Antibody Fv variants against a stress-response A/B barrel protein

The target was a stress-response A/B barrel domain-containing protein from leotiomyceta.

Target sequence: MTIIHIVLFEFKPTTELELIQEVCKNMLALRHNCVHPRTNRPYIIESSGGRDNSPEGHQGGFSHGFVSHFANEQDRRYYIEEDPAHQAFVKSLDGIIQNVRVVDYEPGKY

Starting Fv, numbered sequentially along each chain: VH: QVQLQESGPGLVKPSQTLSLTCSFSGFYIDGYYYALGWIRQPSGKGLEWLAYIPAYGENVYNPSLKSRLTISKDTSKNQVSLKITSVTAADTAVYFCARIALRAVTYWGQGTLVTVSS VL: DIQMTQSTSSLSASVGDRVTITCRASQRIDDFLAWYQQKPGKAVKLLIYYAKELYSGVPSRFSGSGSGTDYTLTISSLQQEDFATYFCQQGYTKYWTFGQGTKLEIK

Co-folded model of the target and the binder:
């Protein structure tokens, strides 16, 4: 069952634009860098992300959003708990990120 | 290679404060997807969730014990601590530290027995 | 609070038996249900999460089923090492609660 994984970042006010852009590049690179250990193949089906431009004003302080797709729960679990590329990325956010919001869903389940 | 190790006093007198420490290794404790927490099991009874500290947001406490509980973490030492004030014999239990993800306890410590006795 | 009820506190079975252990939530929990195994002197182990998902390293004879409020842990062919107490836990709300446990005794 496909899982949609949504991550919102709020950066610390002191984080420079160049570093924000590097974080965004590295977040998107996870699609290529996160591989399944036995097959050595990427398992993130799709990903996209960017800077918020919503005119409605309901961002709640979050400036950037990213969407990733997993084929199943086992791949999401591996991503969260084991994937060394993802773990290295998450560690690289230390001192950069003010807040994170995560919402996941299975399409069609309400 | 995930390791969770509880350290506690073994014996605590009634009305004192019980302090517990858990040392973590084998994962990054400030990762935004892990929470860290404490669960206890009184002798011959079921498991009781006490508190957890998420990466972001407010600490969560069992409402029935909230006024007596304090959870904190020290990321420089890879440690999470729990304090329980004004203990009674009802606080005698095995105390487990916990790594939380997937809305479950993914890894449990071995547990440490704390006895509250005069 | 969401109460988790395991109606059977103790269950006896023989090696090779198919065993089921049930858990009922006091309200719907959207499959945010986990099963744990506790043996004397051992760390508690996660077996099943999200109602049906086998956790890494858990033998395939363990499975989870159910939905809504009613959930079941099944051991398809009981082994001698499966003598333990089994707990369910809901993770639907931020206030997590456990079932009281079912002790599985092997004849």
């Amino acid at each position: 069952m496909t899982i949609i994984h949504i991550v919102l970042f709020e950066f610390k006010p002191t984080t420079e634009l160049e570093l924000i852009q590097e974080v965004c590049k590295n977040m998107l690179a996870l699609r290529h860098n996160c591989v399944h250990p036995r097959t050595n193949r990427p398992y993130i089906i799709e990903s996209s992300g960017g800077r918020d431009n919503s005119p409605e004003g309901h961002q709640g302080g979050f400036s950037h959003g990213f969407v990733s797709h997993f084929a199943n729960e086992q791949d999401r679990r591996y991503y969260i708990e084991e994937d060394p590329a993802h773990q290295a990325f998450v560690k690289s956010l230390d001192g950069i990120i003010q807040n994170v919001r995560v919402v996941d869903y299975e399409p069609g389940k309400y | 290679q995930v390791q969770l190790q509880e350290s506690g006093p073994g014996l605590v007198k009634p009305s004192q404060t019980l302090s517990l420490t858990c040392s973590f290794s084998g994962f990054y404790i400030d990762g935004y997807y892990y929470a860290l927490g404490w669960i206890r099991q009184p002798s011959g009874k079921g498991l009781e969730w006490l508190a957890y500290i998420p990466a972001y947001g407010e600490n969560v406490y069992n409402p029935s014990l909230k006024s007596r509980l304090t959870i904190s973490k020290d990321t420089s030492k890879n440690q999470v601590s729990l304090k329980i004030t004004s203990v009674t014999a009802a606080d005698t239990a095995v105390y487990f530290c916990a790594r939380i993800a997937l809305r479950a306890v993914t890894y449990w410590g071995q547990g440490t027995l704390v006895t509250v006795s005069s | 609070d969401i109460q988790m009820t395991q109606s059977t506190s103790s269950l006896s079975a023989s090696v090779g038996d198919r065993v089921t252990i049930t858990c009922r939530a006091s309200q719907r929990i959207d499959d945010f249900l986990a099963w744990y195994q506790q043996k004397p002197g051992k760390a508690v182990k996660l077996l099943i999460y999200y109602a049906k998902e086998l956790y890494s390293g858990v033998p395939s004879r363990f499975s989870g089923s159910g939905s809504g409020t009613d959930y079941t842990l099944t051991i398809s062919s009981l082994q001698q090492e499966d003598f333990a107490t089994y707990f369910c836990q809901q993770g639907y709300t931020k206030y997590w609660t456990f079932g009281q446990g079912t002790k599985l005794e092997i004849k």

Every structure and binding outcome here is a prediction from a modelled interface, not a measurement.

Round 1 put heavy-chain Y56N + light-chain Y49L into the starting Fv, the first baseline. The heavy-chain tyrosine lay along target I97 through V100, while the light-chain one hydrogen-bonded to target E73 and leaned on R77. The variant lost a great deal of predicted affinity and was dropped. It could not be placed reliably on the target, and the two mutations' effects could not be separated.

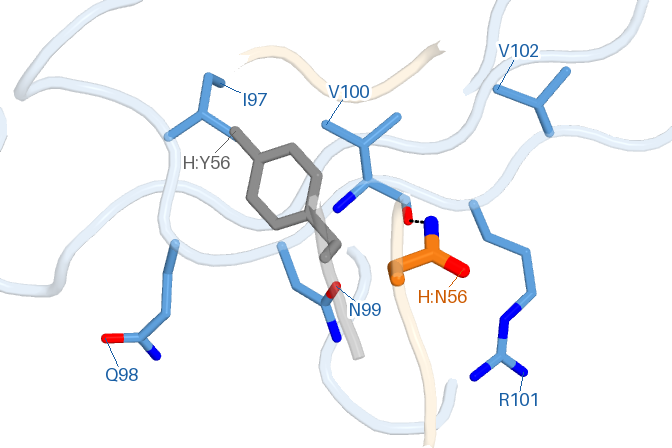
Heavy-chain Y56N beside target I97 through V102, with the old side chain gray, the new one orange and target residues blue. Only one of the repeated predictions is pictured each time, with dashes for its possible hydrogen bonds; the text follows the consensus of the predictions, so the two can differ.

Round 2 tried heavy-chain L102F in CDR-H3, where the leucine rested on target R77. As far as predicted binding went, the mutation was beneficial, and it entered the baseline. The phenylalanine kept R77 and also reached target I80 and E81. The broader ring probably covered more of this helical surface, where even charged side chains offer nonpolar stems to pack against.

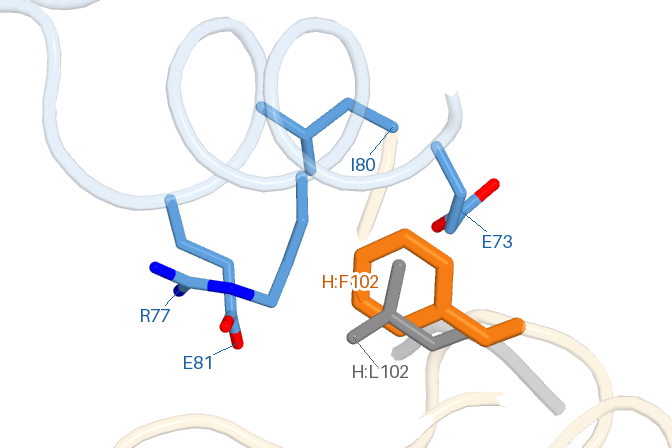
Heavy-chain L102F with target E73, R77, I80 and E81.

Round 3 combined heavy-chain R99S + light-chain Y49L. The arginine formed a salt bridge with target E81, and the tyrosine held target E73. Upon mutation, the complex was predicted to form far less readily, so the baseline stood. No dependable binding geometry emerged. Removing partners of both glutamates was a plausible cause, though neither mutation was tested alone.

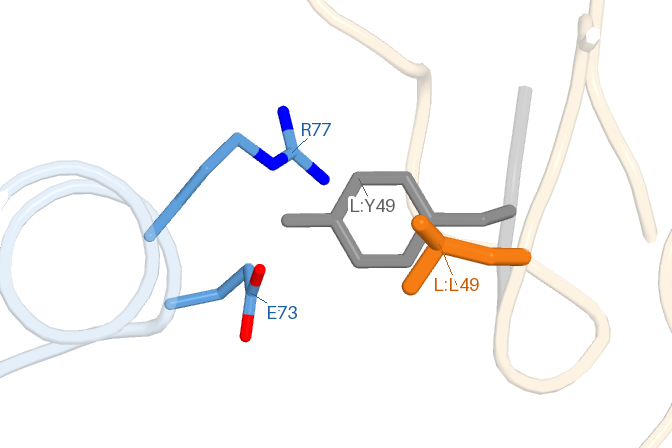
Light-chain Y49L with target E73 and R77.

Round 4 made heavy-chain D30E+G31S in CDR-H1. The aspartate sat near the similarly charged target D94, and the glycine grazed target V90. Predicted binding improved, and both mutations were carried forward. The contacts did not explain why: the glutamate was still near D94, and the serine still only brushed V90.

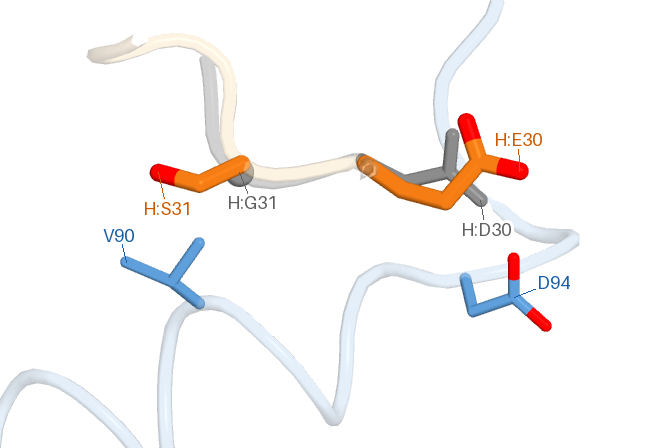
Heavy-chain D30E+G31S with target V90 and D94.

Round 5 tested light-chain Y49N, at the framework tyrosine that hydrogen-bonded to target E73 and lay against R77. Predicted affinity for the target worsened sharply, and the tyrosine stayed. Asparagine made no lasting contact, and hydrogen bonds to target H86, E81 and K109 disappeared elsewhere. Polarity alone seemed insufficient without the ring's reach and bulk.

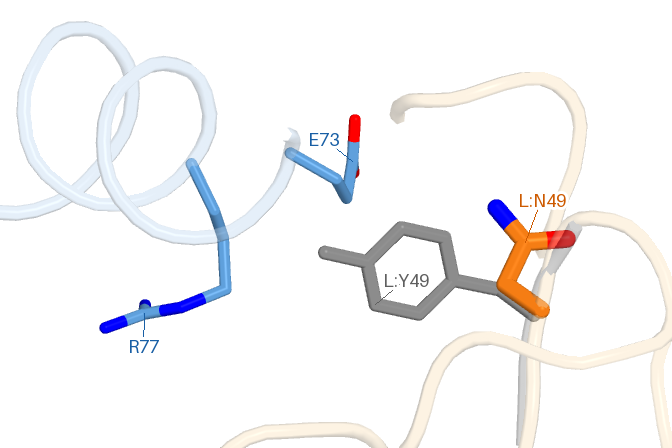
Light-chain Y49N with target E73 and R77.

Round 6 was heavy-chain Y32F, at a ring nestled among target V7, F9, V90, L93, V100 and V102. The variant roughly kept its predicted affinity and did not replace the baseline. Phenylalanine touched the same residues, suggesting that the hydroxyl added little in this hydrophobic pocket between strands and helix.

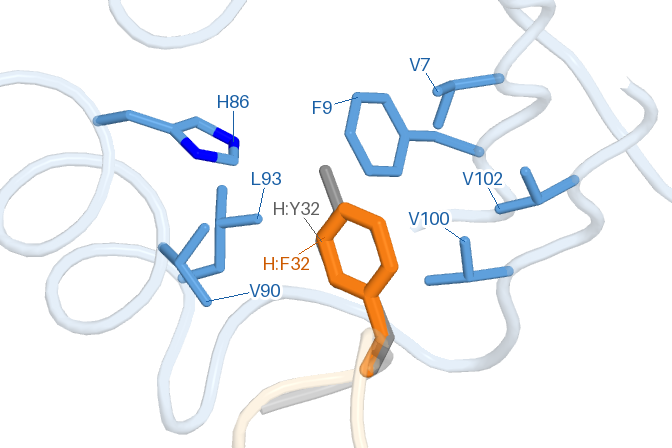
Heavy-chain Y32F among target V7, F9, V90, L93, V100 and V102.

Round 7 joined heavy-chain S31R+Y33W with light-chain Y50F. The serine skimmed target V90. Heavy-chain Y33 hydrogen-bonded to target H5 and H86 while touching I80 and V90, and light-chain Y50 hydrogen-bonded to target E106 and K109. For predicted binding, the set was strongly detrimental and was discarded. The Fv shifted, the arginine found no steady partner, and both new rings made packing contacts without the old hydrogen bonds. Losing the hydroxyls may have mattered, as may the added bulk.

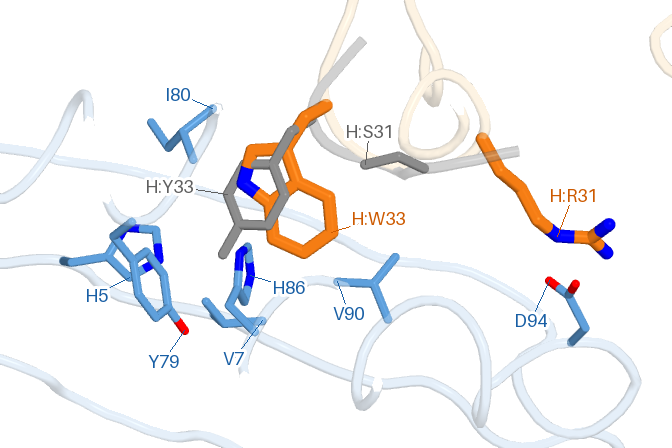
Heavy-chain S31R+Y33W with target H5, I80, H86, V90 and D94.

Round 8 brought heavy-chain Y33S+Y34F together with light-chain Y49V. Heavy-chain Y33 hydrogen-bonded to the target histidines, heavy-chain Y34 to target E81, and light-chain Y49 to target E73. With these mutations, the complex was expected to form much less readily, and none was kept. The model gave no trustworthy placement, perhaps because so much packing and hydrogen bonding went at once.

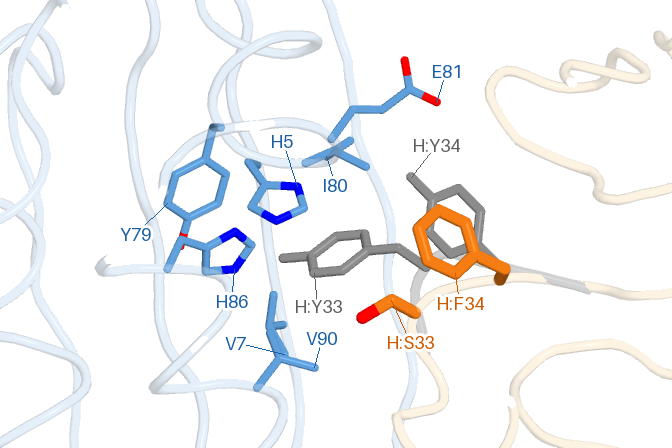
Heavy-chain Y33S+Y34F, laid onto the baseline pose, with target H5, I80, E81, H86 and V90.

Round 9 changed only the tyrosine facing target H5 and H86, with heavy-chain Y33L. Modelled binding worsened greatly, leaving the baseline unchanged. Leucine still touched target I80, H86 and V90 but could not hydrogen-bond to either histidine, and neighbouring heavy-chain Y32 lost target V7. Hydrophobic contact alone was apparently not enough here.

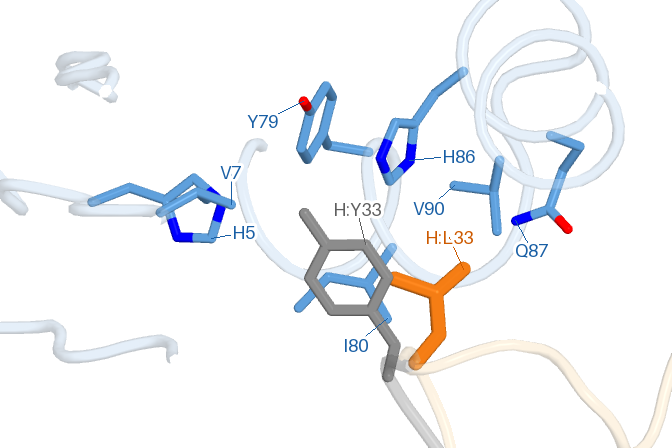
Heavy-chain Y33L with target H5, V7, I80, H86 and V90.

Round 10 replaced the same histidine-binding tyrosine with heavy-chain Y33K. Computed affinity for the target fell steeply, and the mutation was set aside. Lysine touched target I80 and hydrogen-bonded to its backbone but left the histidines and V90, while heavy-chain Y32 lost target V7 and F9. A flexible, charged donor probably could not stand in for a hydroxyl held on a rigid ring.

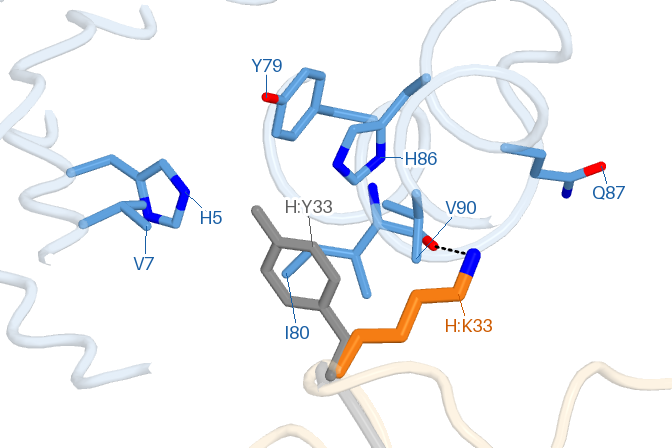
Heavy-chain Y33K with target H5, V7, I80, H86 and V90.

Round 11 combined heavy-chain P54R with light-chain S56Q+W96F. Only the serine reached the target, lightly touching R77 and E82. The variant gained predicted affinity and became the baseline. The glutamine settled against target R77, the other two positions still made no stable contact, and heavy-chain Y34 lost its hydrogen bond to target E81. The glutamine's longer reach may have helped, but the gain could be assigned only to the set.

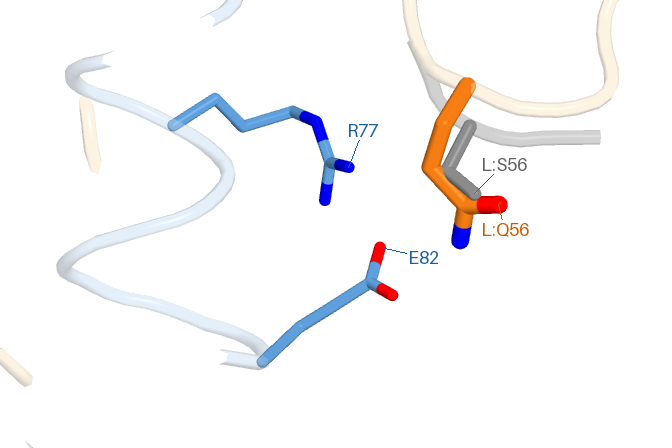
Light-chain S56Q with target R77 and E82.

Round 12 tried heavy-chain Y34H+Y56W with light-chain E53D. Heavy-chain Y34 now only grazed target I80 and E81, heavy-chain Y56 covered target I97 through V100, and the glutamate rested on target E73. In terms of predicted binding, the combination was highly detrimental and was dropped. Tryptophan kept the tyrosine's contacts, histidine made no steady ones, and aspartate put its negative charge near E73. Repulsion was one possible contributor.

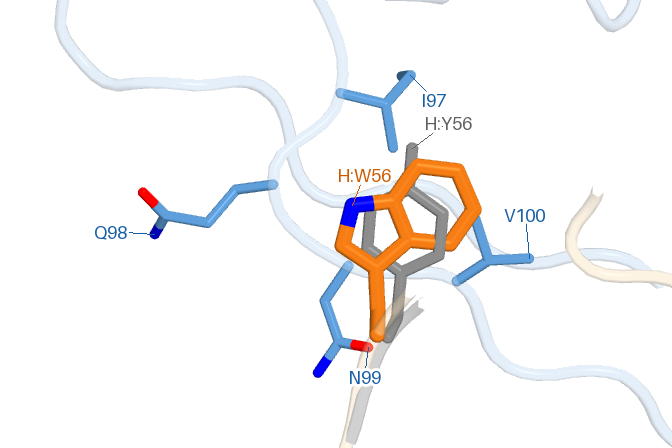
Heavy-chain Y56W along target I97 through V100.

Round 13 made heavy-chain Y56H+F102Y with light-chain Y55V. Heavy-chain Y56 lay along target I97 through V100, heavy-chain F102 covered target R77, I80 and E81, and light-chain Y55 touched target R77 and hydrogen-bonded to E81. After these mutations, the complex was predicted to form far less readily, and the baseline remained. Without a reliable bound model, the cause could not be traced.

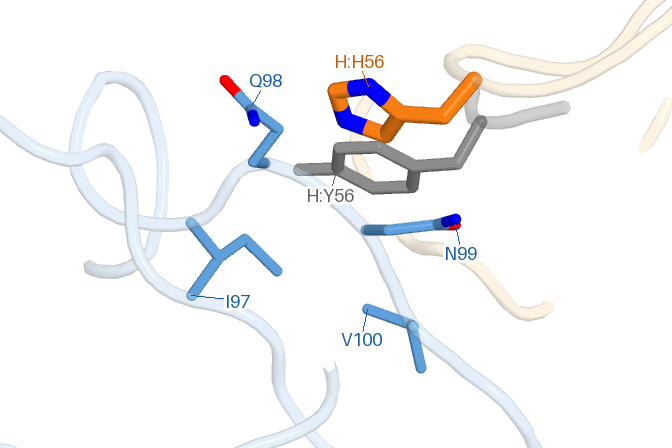
Heavy-chain Y56H, laid onto the baseline pose, along target I97 through V100.

Round 14 paired heavy-chain Y32M+Y56T with light-chain Q56R. The tyrosines occupied the target's hydrophobic pocket and its I97 to V100 stretch, respectively, and the glutamine touched target R77. Predicted binding worsened severely, and nothing was retained. Methionine reached only target F9 and V100, and threonine only target N99, with a hydrogen bond. Arginine formed a salt bridge with target E82 but sat close to the positive R77. The new polar contacts probably could not repay the lost aromatic packing.

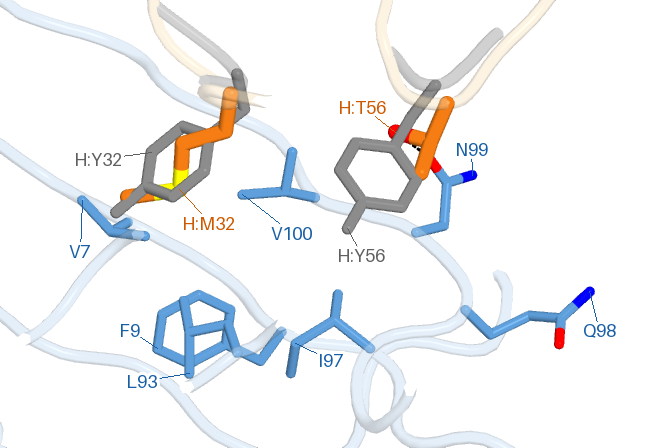
Heavy-chain Y32M+Y56T with target V7, F9, L93 and I97 through V100.

Round 15 tested heavy-chain Y32A, at the ring filling the pocket around target V7, F9 and L93. Predicted affinity for the target worsened, and the tyrosine was kept. Alanine touched only target V100. Since phenylalanine had been tolerated, the ring's hydrophobic bulk was probably what counted.

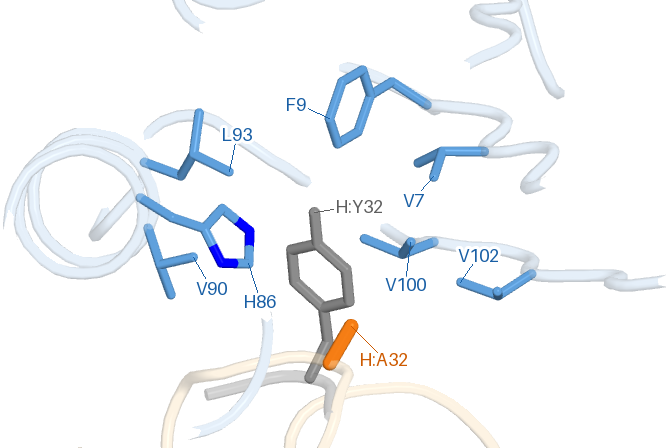
Heavy-chain Y32A among target V7, F9, V90, L93, V100 and V102.

Round 16 was heavy-chain T106N, at a CDR-H3 threonine just within reach of target E81. The variant kept about the same predicted affinity and was not adopted. Asparagine hydrogen-bonded to E81 and heavy-chain Y34 to the backbone of target I80, but light-chain Y55 came away from target R77. These changes may have cancelled out.

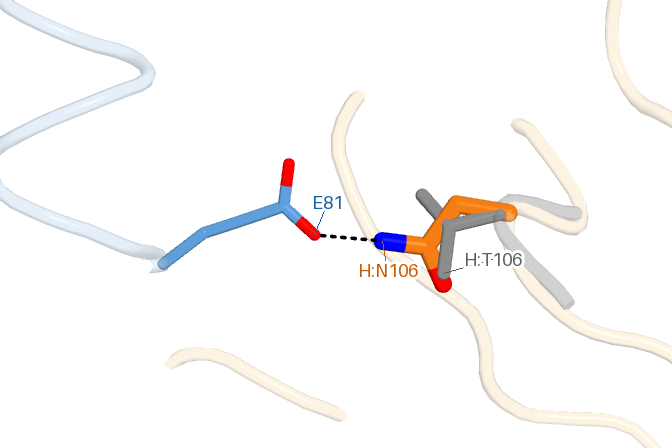
Heavy-chain T106N with target E81.

The best design was the round 11 baseline, carrying heavy-chain D30E+G31S+P54R+L102F and light-chain S56Q+W96F. It ranked far above the start in predicted binding, with a confidently modelled interface.

Final Fv: VH: QVQLQESGPGLVKPSQTLSLTCSFSGFYIESYYYALGWIRQPSGKGLEWLAYIRAYGENVYNPSLKSRLTISKDTSKNQVSLKITSVTAADTAVYFCARIAFRAVTYWGQGTLVTVSS VL: DIQMTQSTSSLSASVGDRVTITCRASQRIDDFLAWYQQKPGKAVKLLIYYAKELYQGVPSRFSGSGSGTDYTLTISSLQQEDFATYFCQQGYTKYFTFGQGTKLEIK

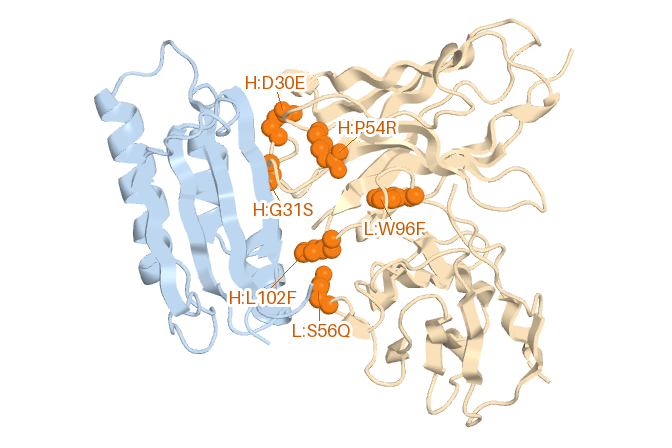
The whole final complex, with the target pale blue, the Fv pale orange and side chains that differ from the start as orange spheres.

Overall, the predictions favored an aromatic interface with well-placed hydroxyls. Heavy-chain position 32 did best with tyrosine or phenylalanine filling the hydrophobic pocket. Heavy-chain 33 favored tyrosine, which both packed against target I80 and V90 and hydrogen-bonded to H5. Light-chain 49 favored tyrosine at target E73, and heavy-chain 102 preferred phenylalanine to leucine across target R77, I80 and E81. Heavy-chain Y56 on the target strand, and heavy-chain R99 and light-chain Y55 at target E81, also looked worth keeping, as did light-chain Q56 at target R77, though these were changed only in combinations.

The predictions argued against replacing the key rings with small or nonaromatic side chains and, more tentatively, against bringing like charges near target E73 or R77. An added hydrogen bond or salt bridge did not by itself ensure better predicted binding.